Target, a glutaredoxin-like protein (possibly a single domain of it): MSTNRRILTKKTENISNFINNYHSDVINEVEESITNNRVVVVGMAYNPHVSKVNKVLGEQGVQFKYLEYGSYFSMWSQRLSIKMFTGFPTYPQVFVDGTLIGGCDDTIKELNEGTLFNDLKKK

Starting binder, a 117-residue nanobody: QVQLQESGGGLVQPGGSLRLSCAASGSLNSSSVAGWYRQAPGKQREPVAISDSKGKKEYAEPVKGRFTISRDNAQNKVYLQMNSLKPEDTAVYYCWLLDLEEVEQSWGQGTQVTVSS

Computed backbone of the complex, before any changes:
Amino acid sequence: MSTNRRILTKKTENISNFINNYHSDVINEVEESITNNRVVVVGMAYNPHVSKVNKVLGEQGVQFKYLEYGSYFSMWSQRLSIKMFTGFPTYPQVFVDGTLIGGCDDTIKELNEGTLFNDLKKK
Amino acid sequence: QVQLQESGGGLVQPGGSLRLSCAASGSLNSSSVAGWYRQAPGKQREPVAISDSKGKKEYAEPVKGRFTISRDNAQNKVYLQMNSLKPEDTAVYYCWLLDLEEVEQSWGQGTQVTVSS
């Protein structure tokens, strides 16, 4: 499902090239991870919401790949590039079968009330 | 919830030193991440130093080499040794604790540090 958020489309070629290459190695890693793993959590160190979602997924027996990009002291631009890629402004960012489902609260709600994790929980 | 109380702030001349102390009301254990944040007037609160649950320490770039975070789990205390203080270090300093087991964070009330000639 596409979003309806306005995105400025008129850019000079030089600026478009800069944007397209802005931490593209990080974006490649995220894309490869969501392609190769059914559940991916993208986060950062020392973030309580990241810690919580990882704990809850683990308690439910859900296997997931965790990608950590720095801390409050590092990798700000890499984390910015991921937000630019997904359009989601906070961490964690959680993906199920290549679909961004949201952050910590969204994931817990899906675990409790949704169906996306039904075949992923430990039996 | 853990209660945190800072002490050791005050007025100091440039080039001076202060040692901040933070007393925690609950257990400070191997599941705890401890840190110090600061907030200057009109600015957002920013991280200064963090000691993770494994003993790894990280510092904001402006304080590297001048500030040292340490912790005493037996006494439930966290410290910030601040050397070679500069006027731009003037701020309210807050103790911060993240309990990884309960996934709960706590903040102290803050202690004022003023660096002025």

The site comprised the target's loop residues Tyr46, Asn47, Ser71, Tyr72, Phe73 and Ser74, and its helical residues Pro48, Ser51, Lys52 and Lys55. The starting nanobody met the aromatic rings with Val33 of CDR1, framework Pro47 and Ala60, and Ile50 and Glu58 of CDR2, while CDR3 reached the helix. Numbering runs sequentially along each chain and follows no antibody scheme.

All structures and effects on binding here were computed, so they are plausible guesses and not measurements.

## Trial 1: Y59F

Y59F removed the hydroxyl from the binder's Tyr59, a CDR2 residue that only grazed the target's Phe73. The variant came out level in the prediction, and the working design stayed as it was. Phe59 grazed the same ring, suggesting that the hydroxyl contributed little.

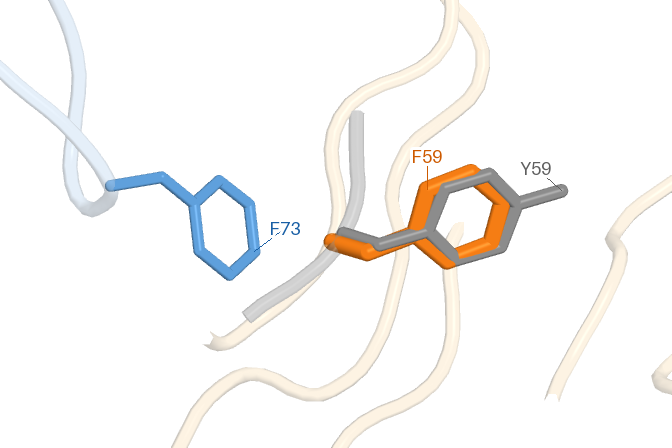
Y59F beside the target's Phe73, with the old side chain in gray, the new one in orange and the target in blue. Here and below, any dashes link polar atoms that lie close in one sampled model; the discussion ignores those that don't recur across predictions.

## Trial 2: V33W, Y59S, L100Q

V33W enlarged a CDR1 residue resting on the target's Tyr46. Y59S shrank the residue near Phe73, and L100Q replaced a CDR3 leucine that brushed the target's Ser51. Together they came out ahead in the prediction and became the working design.

Trp33 kept the Tyr46 contact, while Ser59 and Gln100 touched the target only lightly. CDR3's contacts shifted: Leu98 left Tyr46, Val103 traded Pro48 for Lys55, and Gln105 reached Pro48. A broad indole is a plausible partner for a tyrosine ring, but its share of the gain was not isolated.

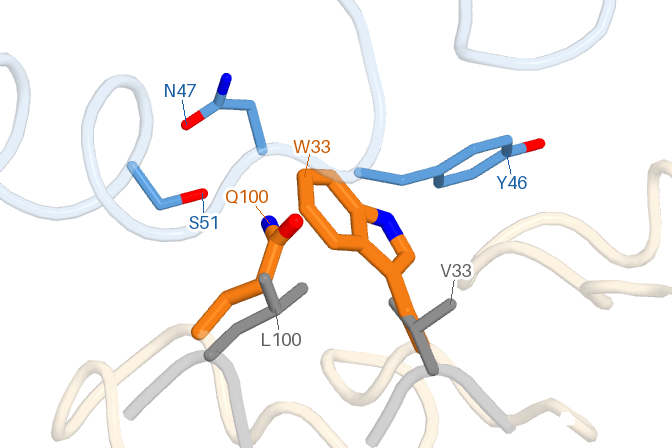
V33W and L100Q with the target's Tyr46, Asn47 and Ser51.

## Trial 3: S59D

S59D put a negative charge on the binder's Ser59, at the fringe of the target's Phe73. It came out far behind in the prediction, with no reliable placement of the nanobody. So light a contact does not explain this, though a carboxylate next to the binder's Glu58 may have been unfavorable.

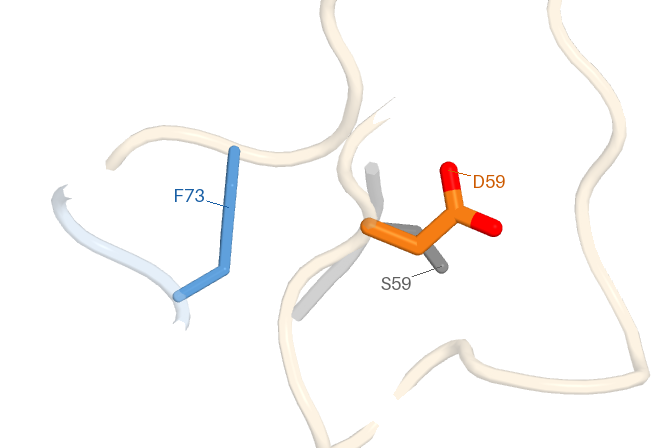
S59D overlaid on the working design's pose, near the target's Phe73.

## Trial 4: V103W

The binder's Val103, in CDR3, lay against the target's Ser51, Lys52 and Lys55. Replacing it with tryptophan left the variant far behind in the prediction, and the complex became uncertain. The rigid double ring was probably too bulky for this spot against the helix.

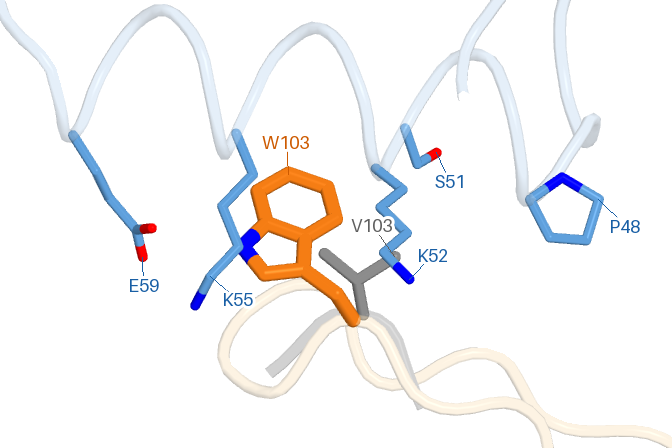
V103W overlaid on the working design's pose, with the target's Pro48, Ser51, Lys52, Lys55 and Glu59.

## Trial 5: L98W

L98W enlarged the CDR3 leucine that sat on the target's Pro48. In the prediction it came out ahead, and it was carried forward.

Trp98 still covered Pro48 and also packed against the target's Ser51 and hydrogen-bonded to it. The binder's Trp33 extended to Asn47 and Ser51, and its Glu101 exchanged a backbone hydrogen bond to Lys55 for a salt bridge. Val103 lost Ser51 and Gln105 loosened from Pro48. Tryptophan likely suited this position because it offers both a flat face for proline and an NH that can bond to serine.

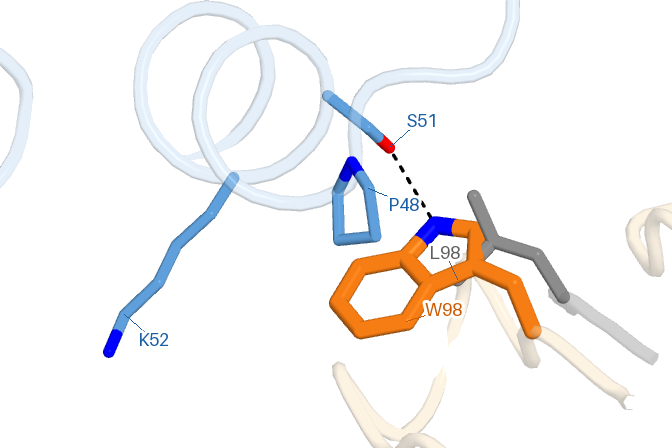
L98W against the target's Pro48, Ser51 and Lys52.

## Trial 6: K56Q, E58Y, S59D

All three mutations lay in CDR2. Lys56 had skimmed the target's Tyr46 and Ser59 its Phe73, while Glu58 had packed on both rings and hydrogen-bonded to Ser71. The set came out far behind in the prediction and gave no trustworthy pose. S59D had done the same alone, so little could be inferred about the other two.

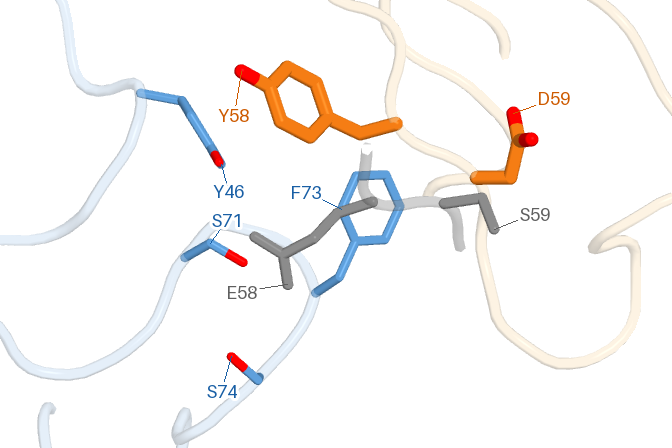
E58Y and S59D with the target's Tyr46, Ser71, Phe73 and Ser74.

## Trial 7: D52I

D52I made a branched hydrophobe of the binder's Asp52, a CDR2 residue just within reach of the target's Tyr46. The prediction put it far behind, without a dependable binding pose. The slight contact does not account for that; aspartates often brace turns through hydrogen bonds, and this one may have shaped CDR2.

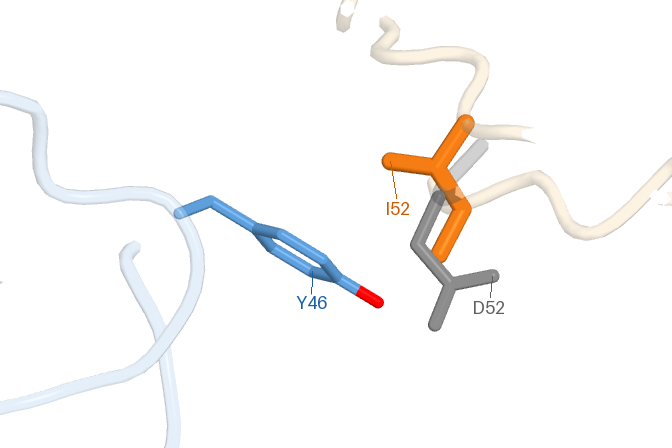
D52I near the target's Tyr46.

## Trial 8: S59M

S59M gave a long, nonpolar side chain to the binder's Ser59, which was barely in contact with the target's Phe73. This variant came out behind in the prediction. Met59 got no better hold on the ring, and the contacts did not explain the drop.

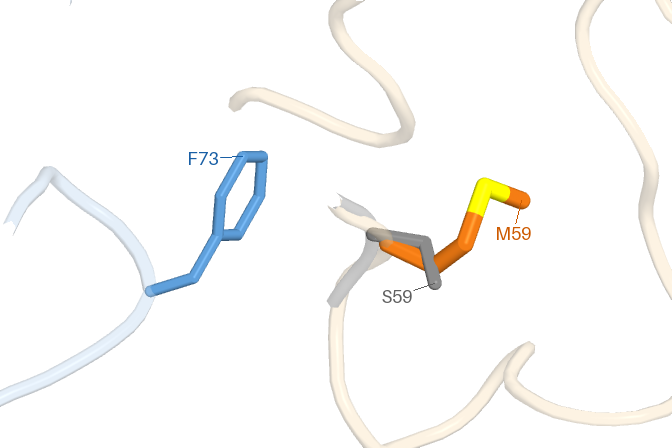
S59M beside the target's Phe73.

## Trial 9: S32T, I50M, V103L

S32T altered a CDR1 residue with no lasting target contact. I50M replaced the isoleucine on the target's Tyr46 and Phe73, and V103L lengthened the valine on its Lys52 and Lys55. The trio came out ahead in the prediction and became the working design.

Met50 added Tyr72 to the rings it touched, and the binder's Asp52 now packed on Tyr46. Leu103 kept both lysines, and Thr32 remained without a steady partner. Flexible methionine may fit among aromatic rings better than isoleucine does, although no single mutation could be credited.

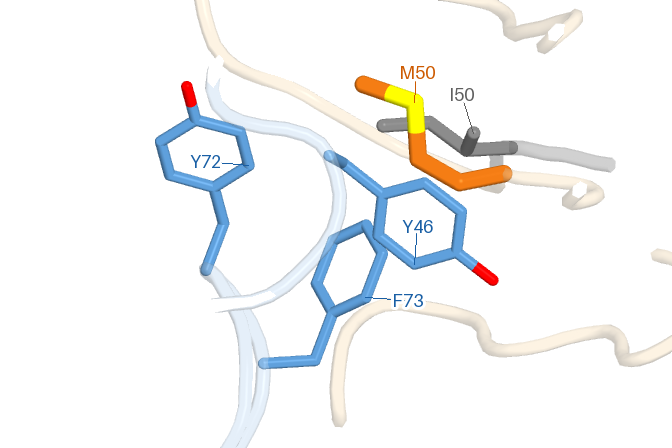
I50M among the target's Tyr46, Tyr72 and Phe73.

## Trial 10: M50W, W98H, Q105I

M50W enlarged the residue among the target's three rings, W98H shrank the one on Pro48 and Ser51, and Q105I replaced a CDR3 glutamine that grazed Pro48. The combination fell far behind in the prediction, and no pose could be assigned with confidence. Crowding at position 50 or reduced coverage at 98 could each have been responsible.

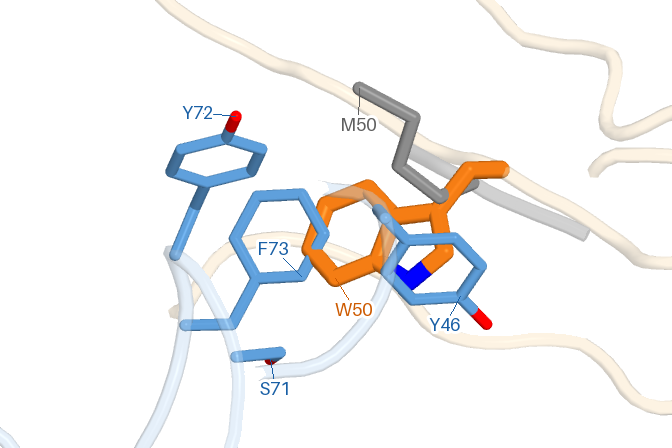
M50W overlaid on the working design's pose, with the target's Tyr46, Ser71, Tyr72 and Phe73.

## Trial 11: W33T, M50I, Q100D

W33T removed the indole lying on the target's Tyr46, Asn47 and Ser51. M50I restored isoleucine at the aromatic cluster, and Q100D charged a residue lightly touching Ser51 and Lys55. The variant came out far behind in the prediction, its docking unresolved. Lost packing around Tyr46 was a plausible cause, though the new charge could also have mattered.

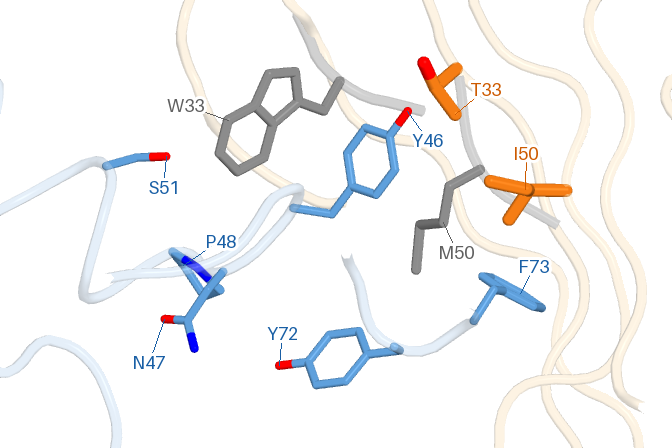
M50I and W33T with the target's Tyr46, Asn47, Pro48, Ser51, Tyr72 and Phe73.

## Trial 12: E102R

E102R reversed the charge of a CDR3 residue that had no consistent contact with the target. It came out about even in the prediction and was not kept. Arg102 found no steady partner either, which probably explains the tolerance.

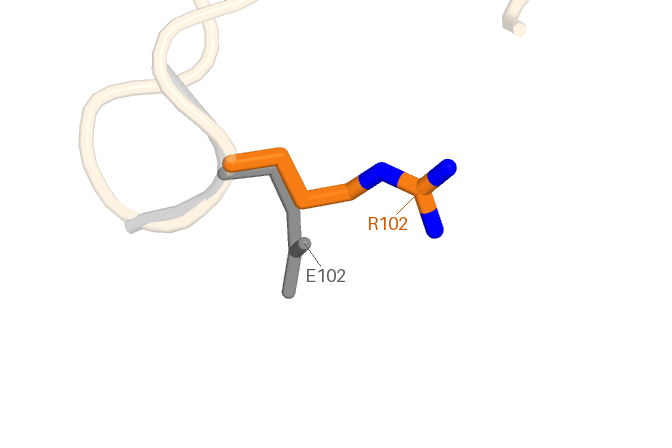
E102R, with no target residue close enough to be drawn.

## Trial 13: W33T, M50I, E101D

W33T and M50I again changed the two binder residues flanking the target's Tyr46, this time with E101D, which shortened the glutamate paired with Lys55. In the prediction the three came out far behind, with no convincing pose. The pair shared with trial 11 was the likeliest cause, especially W33T, since earlier working designs had carried Ile50. The effect of E101D could not be separated.

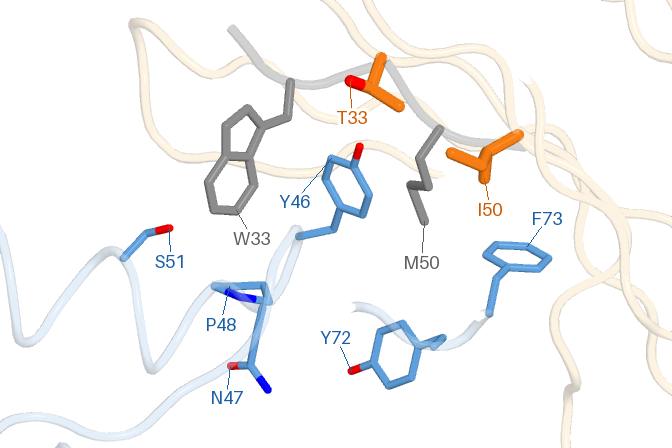
M50I and W33T amid the target's Tyr46, Asn47, Pro48, Ser51, Tyr72 and Phe73.

## Trial 14: L103Y

L103Y placed an aromatic ring where the binder's Leu103 lay on the target's Lys52 and Lys55. It came out behind in the prediction. Tyr103 kept both contacts and even hydrogen-bonded to the target's Glu59, but the binder's Asp52 lost its packing on Tyr46. As with tryptophan here, a large ring may have disturbed the overall fit, and an exposed hydrogen bond may have offered little compensation.

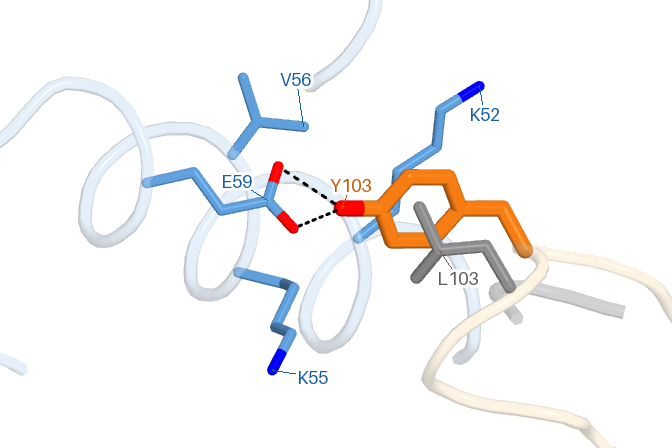
L103Y with the target's Lys52, Lys55, Val56 and Glu59.

## Trial 15: D52Q, S59Y, W98M

D52Q lengthened the binder residue on the target's Tyr46, S59Y restored tyrosine near Phe73, and W98M removed the indole on Pro48 and Ser51. The prediction left this variant far behind.

Gln52 and Tyr59 touched the same partners as their predecessors, but Met98 held only Pro48. Elsewhere in the binder, Trp33 lost Asn47, Met50 lost Tyr72 and Trp96 lost Pro48. New hydrogen bonds from Glu58 to Tyr46 and from Glu101 to Lys55, plus Gln105 packing on Pro48, apparently did not compensate. The pattern partly reversed trial 5, implicating W98M without isolating it.

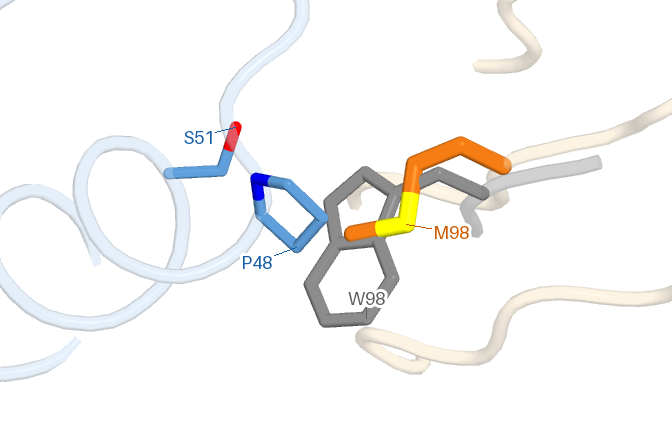
W98M beside the target's Pro48 and Ser51.

## Trial 16: E58K, E101D, L103F

E58K reversed the charge of the glutamate that bonded to the target's Ser71 and packed on Phe73. E101D shortened the salt-bridge partner of Lys55, and L103F put a ring on Lys52 and Lys55. These came out far behind in the prediction, and the nanobody had no reliable position. Each altered an established contact, so any could have contributed.

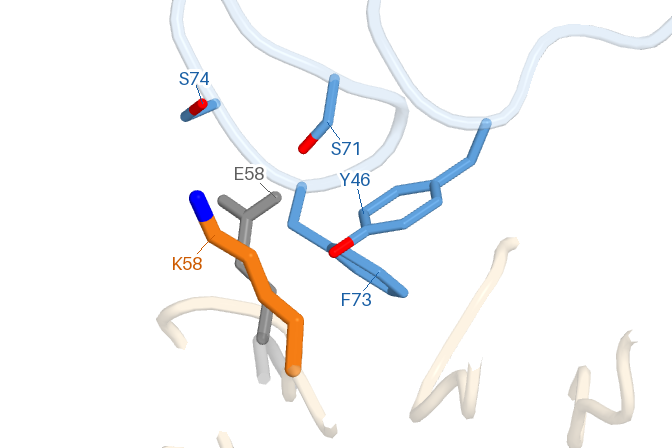
E58K with the target's Tyr46, Ser71, Phe73 and Ser74.

## Trial 17: K57T

K57T shortened a CDR2 lysine that had no steady hold on the target. The result was roughly a tie in the prediction, leaving the working design unchanged. Thr57 brushed the target's Tyr46 and the binder's Asp52 gained a backbone hydrogen bond to it, but these additions seemed to matter little.

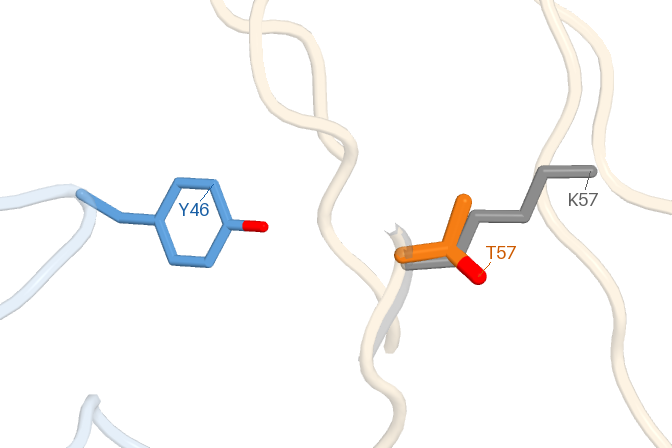
K57T near the target's Tyr46.

## The final design and the target's preferences

The best design was that of trial 9, carrying S32T, V33W, I50M, Y59S, L98W, L100Q and V103L. It came out far ahead of the starting nanobody in the prediction, with a confidently modelled interface.

Final sequence: QVQLQESGGGLVQPGGSLRLSCAASGSLNSSTWAGWYRQAPGKQREPVAMSDSKGKKESAEPVKGRFTISRDNAQNKVYLQMNSLKPEDTAVYYCWLWDQEELEQSWGQGTQVTVSS

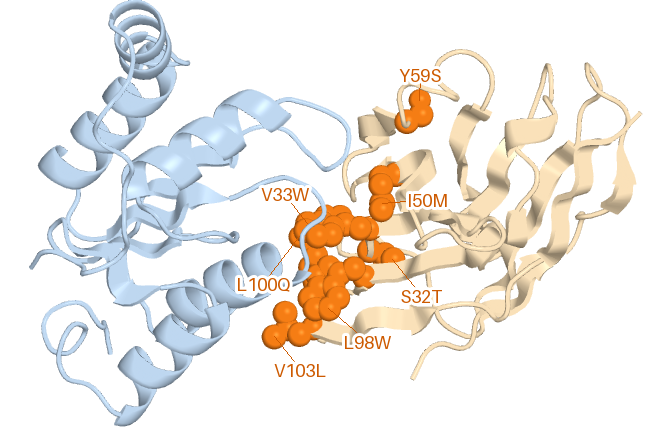
The whole final complex, with the target in pale blue, the binder in pale orange and side chains that differ from the start as orange spheres.

The predictions favored covering the target's Tyr46, Tyr72 and Phe73 with the binder's Trp33 and a flexible Met50, supported by Pro47 and Ala60, though the benefits at 33 and 50 appeared only in combinations. At the helix they favored tryptophan at binder position 98, the one isolated improvement, covering Pro48 alongside Trp96 and bonding to Ser51. Position 103 did best with a modest aliphatic side chain against the target's lysines. The binder's Glu58 bonded to Ser71 and its Glu101 paired with Lys55, although neither was tested alone, and Asp52 was worth retaining.

The predictions disfavored aromatic rings at binder position 103, isoleucine at 52, aspartate or methionine in place of Ser59, and every combination that removed Trp33 or Trp98. Positions 57 and 102 tolerated the substitutions tried but offered no predicted gain.